A helical minibinder against a ribonuclease P protein

The target is the ribonuclease P protein component of Candidatus Hepatoplasma crinochetorum: MKKIYSLKNKQLFQKVLSEGKKWYSEYFSIFYLPNDETKIGISIPKKHGDAVFRNKQKRQIKNIIGNFQNLNLIKKNFIIIVKKPFYDLSFEKKEQIIINLLNKFI

The starting design is a 68-residue minibinder: SEEELGRRYAERFISLFKAHAGIFNDKSLSEKEKEELSEIYSELEDKVQERGKKLPAFRKLLTDFIFQ

A model of the two together, with the target as the first chain:
Amino acid sequence: MKKIYSLKNKQLFQKVLSEGKKWYSEYFSIFYLPNDETKIGISIPKKHGDAVFRNKQKRQIKNIIGNFQNLNLIKKNFIIIVKKPFYDLSFEKKEQIIINLLNKFI
Amino acid sequence: SEEELGRRYAERFISLFKAHAGIFNDKSLSEKEKEELSEIYSELEDKVQERGKKLPAFRKLLTDFIFQ
Repeated sequence: MKKIYSLKNKQLFQKVLSEGKKWYSEYFSIFYLPNDETKIGISIPKKHGDAVFRNKQKRQIKNIIGNFQNLNLIKKNFIIIVKKPFYDLSFEKKEQIIINLLNKFI
Repeated sequence: SEEELGRRYAERFISLFKAHAGIFNDKSLSEKEKEELSEIYSELEDKVQERGKKLPAFRKLLTDFIFQ
């Protein structure tokens, strides 16, 4: 799963370099392209923690995204690169930040 | 050479990318100032990317950096 997922992110990033866009914040570096559907790839750099830590962080993000009501309205392929300040946030704050992020792309 | 040019553009993009990240950690900046500076850095990154995007060394070095 994760190895295949990471390779997919690198392939998408190559396409972003040719025709995509970027958006940065304190918590994320985001690379994206228009798409007929919404697809979100999450990348947590290996230097940020071991597999258990990284899987926990990814699960939290995926859970929040999965509860977002208007996800189908975004219509973009995203690569979300997570930055260290995100990890120390409460789940409530993580939820607020991700909801605000997703709403920016509608 | 094409390889050297690609490497130089990748280095410039990476330098801009790192400086851009530093804006968000700068407590002396208001949120409006961060937004304005972020737009300036994004424009500079776009110009470097436009010059480098067809160069294999640029694409490889930048990808390696982003996914390290």

The site combines a target strand carrying Lys22 and Tyr24, neighbouring strands carrying Ser29, Phe31 and Ile81, and a helix carrying Phe13, Leu17 and Ser18. The binder meets it with three helices. The first offers mostly aromatic side chains, the second polar ones and the third hydrophobic ones. Every structure here, and every verdict on whether a mutation helps or harms binding, is computed rather than measured.

As a variant of the starting design, F17H with E45Y is predicted to be a far weaker binder. The binder's Phe17 packs against target Tyr24, Ser29 and Phe31, while its Glu45 lies against Lys22 and Tyr24 and hydrogen-bonds to the latter. Histidine makes a largely hydrophobic contact more polar, and tyrosine removes a negative charge beside a lysine. The variant has no reliable pose, and either change could be responsible.

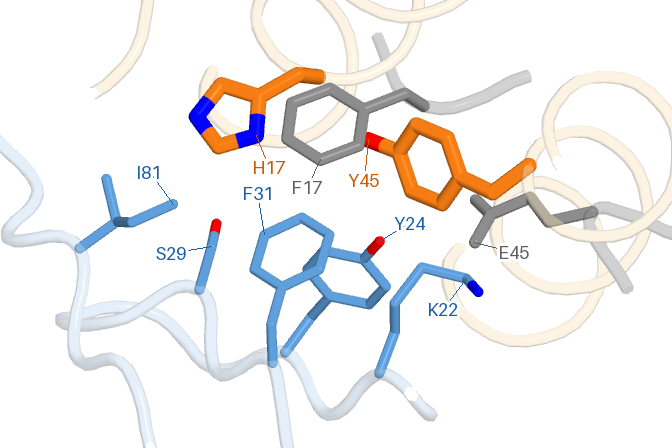
F17H and E45Y near target Lys22, Tyr24 and Phe31, with old side chains gray, new ones orange and target residues blue. Here and below, any dashes link polar atoms that lie close in one sampled model; only those that persist from model to model count as bonds in the text.

The E45R and F67L variant's predicted binding falls far below that of the running best, still the starting design. Arginine would bring a positive charge next to target Lys22, and leucine replaces the third-helix ring that rests on target Phe13. Repulsion is plausible, but the variant's position is uncertain and the mutations cannot be separated.

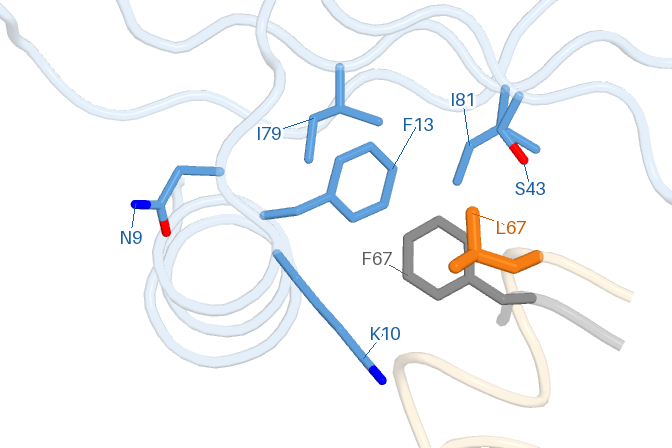
F67L with target Phe13, Ser43 and Ile81.

Adding Q49M and K53E to the binder should make binding much weaker. In the second helix, Gln49 hydrogen-bonds to the backbone of target Leu17, and Lys53 leans on target Ser18. Methionine cannot donate that bond, and glutamate reverses the charge at 53. Either might explain why no convincing complex emerges.

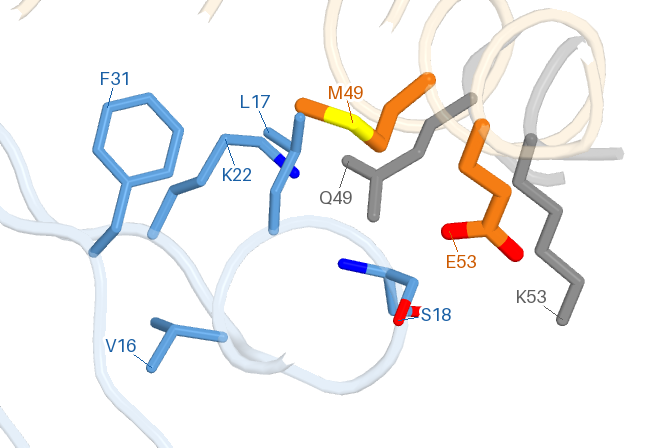
Q49M and K53E with target Leu17, Ser18 and Lys22.

The binder bearing F13D and T63E is expected to engage the target far less tightly than the running best does. The binder's own Phe13 packs against target Lys22, while its Thr63 only grazes target Gln14 and Leu17. Aspartate could pair with a lysine but gives up the ring's broad surface, and glutamate puts a charge near a leucine. Without a dependable pose, both explanations are tentative.

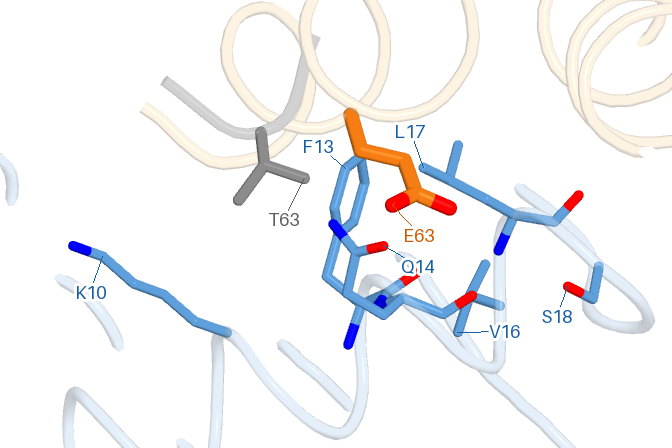
T63E laid onto the earlier design's pose, with target Phe13, Gln14 and Leu17.

Together, N25H and E45Y sharply lower predicted affinity, and the binder's placement becomes uncertain. Its Asn25 makes only glancing contact with target Glu26, while Glu45 again loses the carboxylate that sits by target Lys22 and Tyr24. Suspicion falls on this recurring change, although it always has a companion.

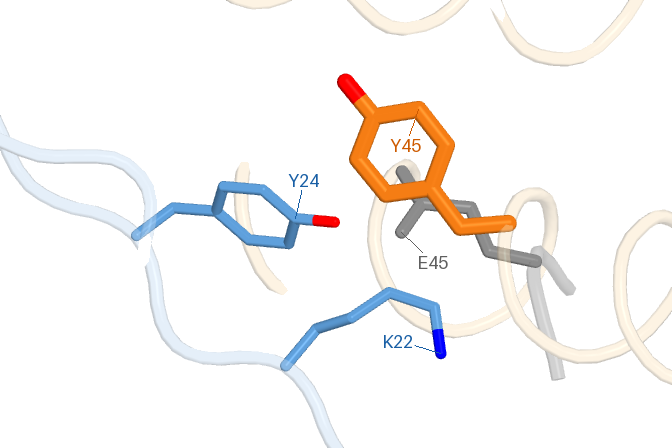
E45Y with target Lys22 and Tyr24.

Versus the running best, the E45L and D46L variant is predicted to be much the weaker binder. The binder's Asp46 forms a salt bridge with target Lys22, next to the hydrogen bond from Glu45 to target Tyr24. Leucines can make neither interaction, and no pose is well supported. This patch appears to need polar partners.

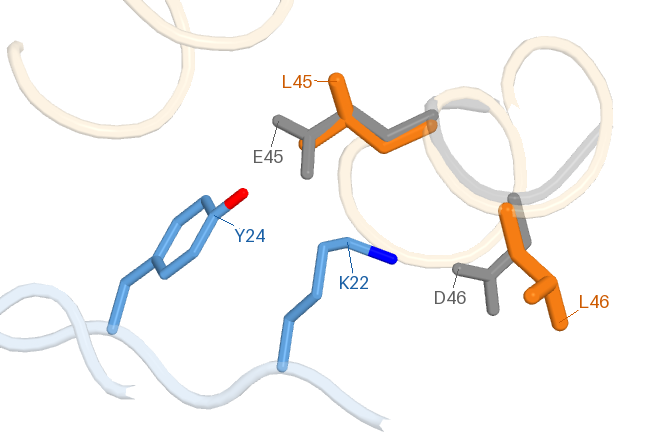
E45L and D46L laid onto the earlier design's pose, with target Lys22 and Tyr24.

As a variant of the running best, L62F with I66M is a far weaker binder in the prediction. In the third helix, Leu62 rests on target Leu17 and Ile66 on target Ile81. Both replacements remain hydrophobic, yet the binder finds no secure position. Shape probably matters here, since phenylalanine is bulkier than leucine and methionine more flexible than isoleucine.

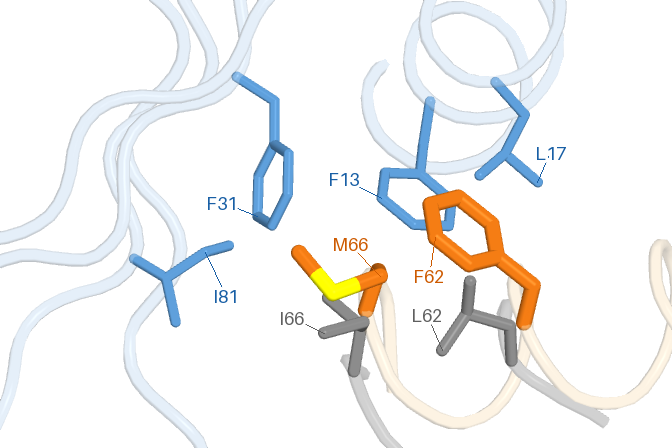
L62F and I66M laid onto the earlier design's pose, with target Leu17, Phe31 and Ile81.

The E2K variant's modelled binding outperforms the running best. Position 2 lies at the start of the first helix, and neither glutamate nor lysine keeps a steady contact with the target, so the contacts do not explain the gain. Nor does simple charge attraction, as the target is itself rich in lysine. E2K is carried forward.

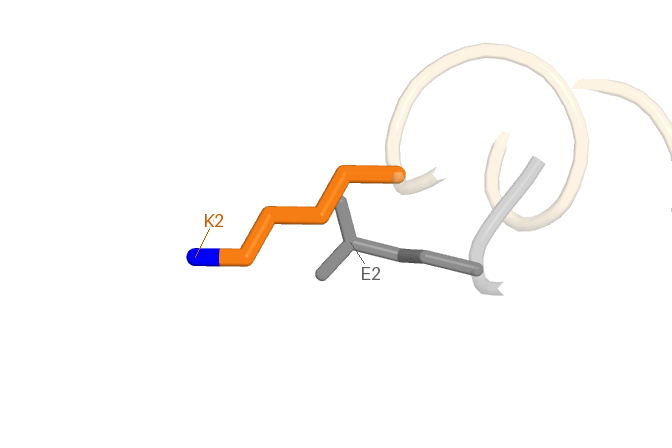
E2K, with no target residue close enough to be drawn.

Adding A21I should make binding much weaker. In the running best, the first-helix Ala21 fits against target Tyr24, and its backbone hydrogen-bonds to target Lys83. Isoleucine touches Lys83 but loses both of those interactions. The binder's Asn25 also loses the hydrogen bonds it makes in the running best, to Lys83 and the backbone of target Glu26. The larger, branched side chain seems to hold this part of the helix off the target.

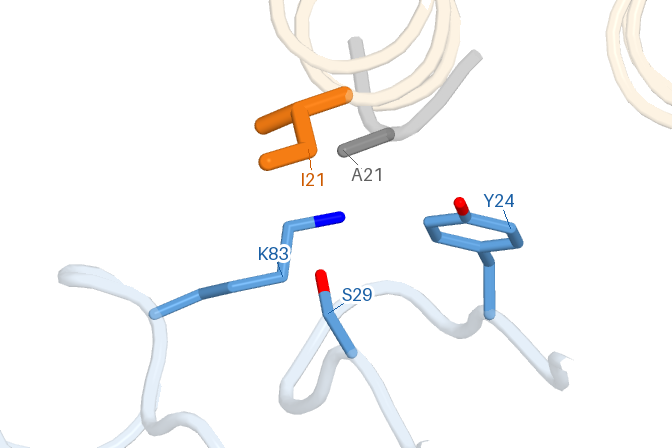
A21I with target Tyr24, Ser29 and Lys83.

The binder bearing F24N and F67R is predicted to engage the target far less tightly than the running best does. Its Phe24 covers target Tyr24 and Ser25, and its Phe67 touches target Phe13 and Ser43. Asparagine offers much less surface, and arginine adds positive charge against a basic protein. No trustworthy pose is available to divide the blame.

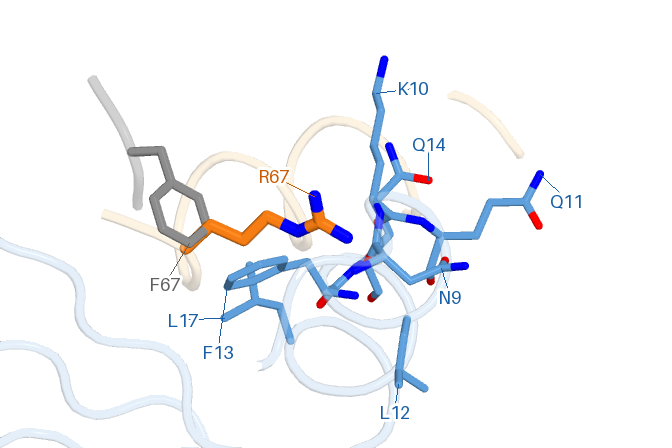
F67R laid onto the earlier design's pose, with target Lys10, Phe13 and Gln14.

The effect of A21M is to lower predicted affinity. Methionine keeps alanine's contact with target Tyr24 and packs against Lys83, but the backbone hydrogen bond to that lysine disappears. Elsewhere, binder Phe24 gains contact with target Glu26, Gln49 with Leu17, and the Arg59 backbone bonds to Gln14. However, binder Phe13 comes away from target Lys22 and Phe31, and Phe17 from Ser29. A flexible chain is apparently accommodated better than isoleucine, but both results suggest that space here is tight.

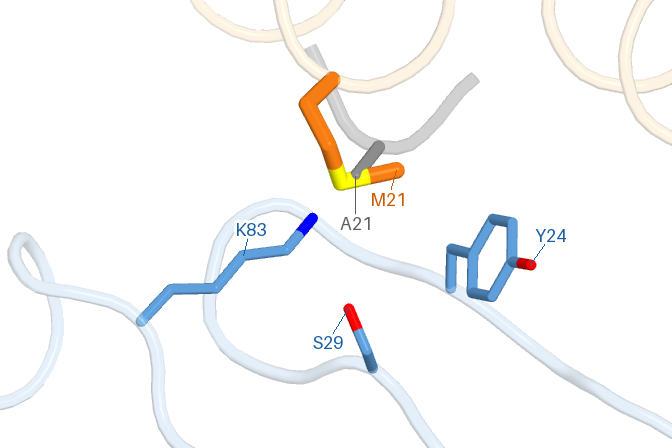
A21M with target Tyr24, Ser29 and Lys83.

Versus the running best, the Q49N variant is probably much the weaker binder, with no credible modelled pose. In the running best, Gln49 hydrogen-bonds to target Lys22 and the backbones of Ser18 and Gly20, while lying against Ser18 and Glu19. Asparagine has the same amide on a chain one carbon shorter. This lone mutation suggests that reach matters as well as polarity, consistent with the earlier methionine, which has the length but lacks the amide.

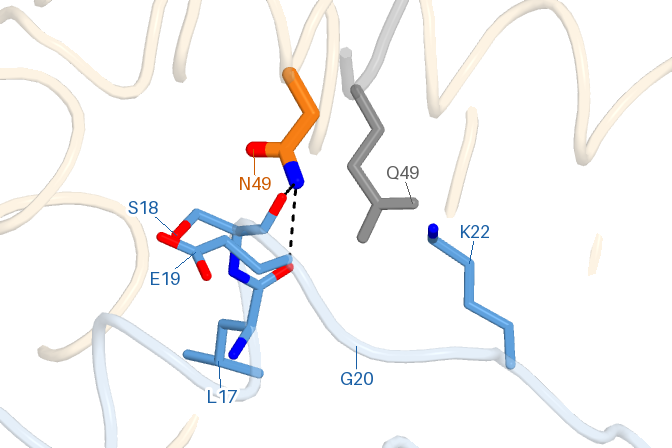
Q49N with target Ser18, Glu19, Gly20 and Lys22.

As a variant of the running best, F24G is computed to be a far weaker binder and cannot be placed with confidence. Glycine removes the ring that covers target Tyr24 and Ser25, and may also loosen the first helix. Lost packing would fit both this result and the earlier asparagine variant.

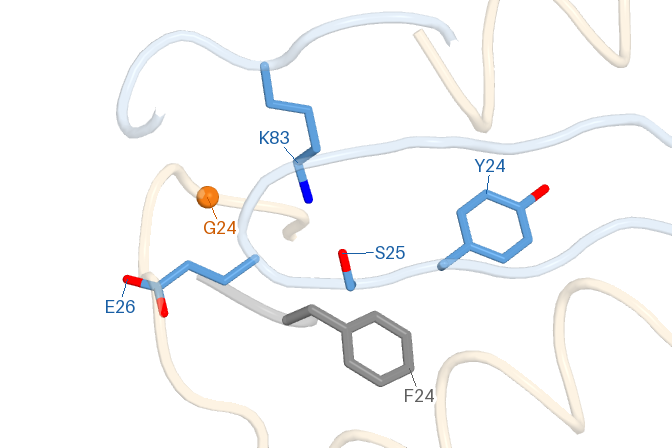
F24G laid onto the earlier design's pose, with target Tyr24, Ser25 and Glu26.

The K32E and E35K variant's predicted binding surpasses the running best. Neither second-helix position holds a steady target contact before or after the swap. Binder Glu45 even stops packing on target Tyr24, and Arg59 on Ser18, so the contacts offer no explanation. The swap could alter charge pairing within the helix, though that is conjecture. Both mutations join E2K.

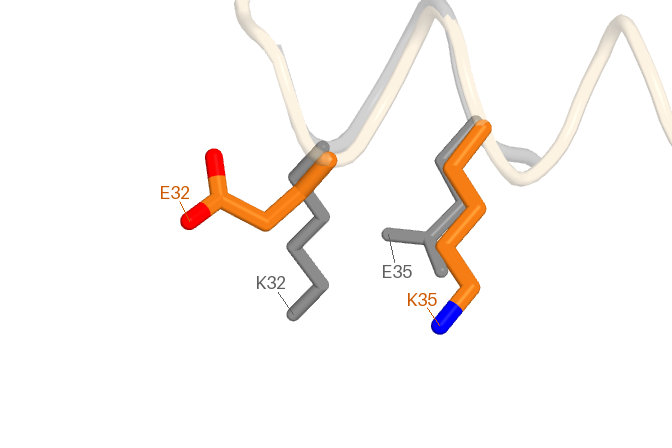
K32E and E35K, with no target residue close enough to be drawn.

Adding A19K and K47E should leave binding about the same. These positions, in the first and second helices, have no lasting target contact with either the old or the new side chains. The modelled binder adopts a different pose, so a similar outcome need not mean the same interface. Neither mutation is kept.

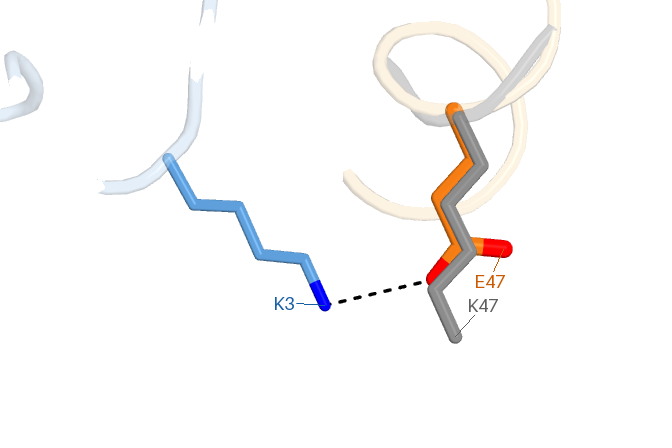
K47E near target Lys3, with the old binder laid onto the new pose.

The binder bearing E39K and F67Q is expected to engage the target more tightly than the running best does. Position 39, in the second helix, stays clear of the target, while Gln67 packs against target Phe13 as phenylalanine did. Binder Glu45 regains its packing on target Tyr24, and Thr63 now meets target Phe13. An aromatic ring thus seems dispensable at 67, although neither mutation can be credited alone. Both are kept.

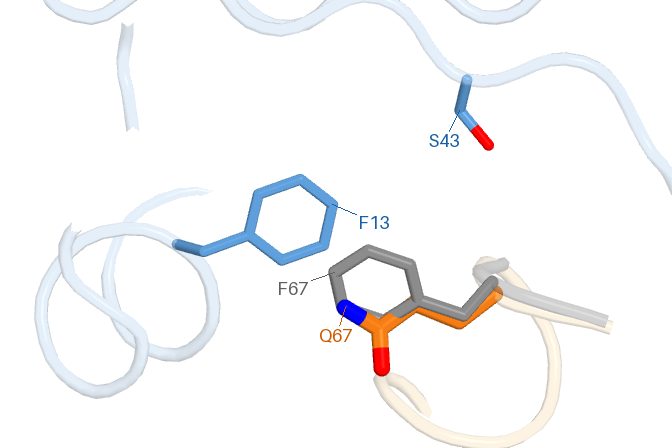
F67Q with target Phe13 and Ser43.

The best design overall carries E2K, K32E, E35K, E39K and F67Q. It has a confidently modelled interface and is predicted to bind far better than the starting design: SKEELGRRYAERFISLFKAHAGIFNDKSLSEEEKKELSKIYSELEDKVQERGKKLPAFRKLLTDFIQQ

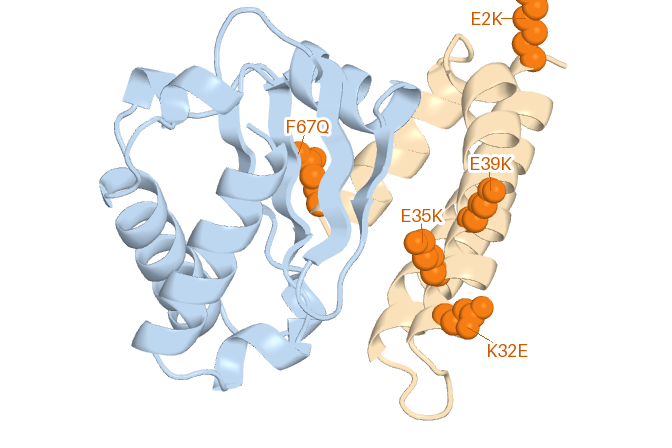
The final complex, with the target pale blue, the binder pale orange and side chains that differ from the start as orange spheres.

The predictions favor a first helix that surrounds target Tyr24 with Phe17, His20, Ala21 and Phe24, flanked by binder Phe13 on target Lys22 and Phe31, and by Asn25 bonding to Glu26 and Lys83. In the second helix they favor acidic residues at 45 and 46, facing target Tyr24 and Lys22, and a full-length glutamine at 49 to reach the backbone from Leu17 to Gly20. In the third they favor Leu62 and Ile66 against target Leu17 and Ile81, with glutamine acceptable at 67.

The evidence is clearest at binder positions 21, 24 and 49, which were each mutated alone, and it argues against enlarging the alanine, removing the ring or shortening the glutamine. Paired mutations also caution against stripping the acids or reshaping the hydrophobic contacts. Every predicted gain includes a charge reversal away from the interface, which makes the binder's outer surface worth exploring while the contacts that carry the interface are preserved.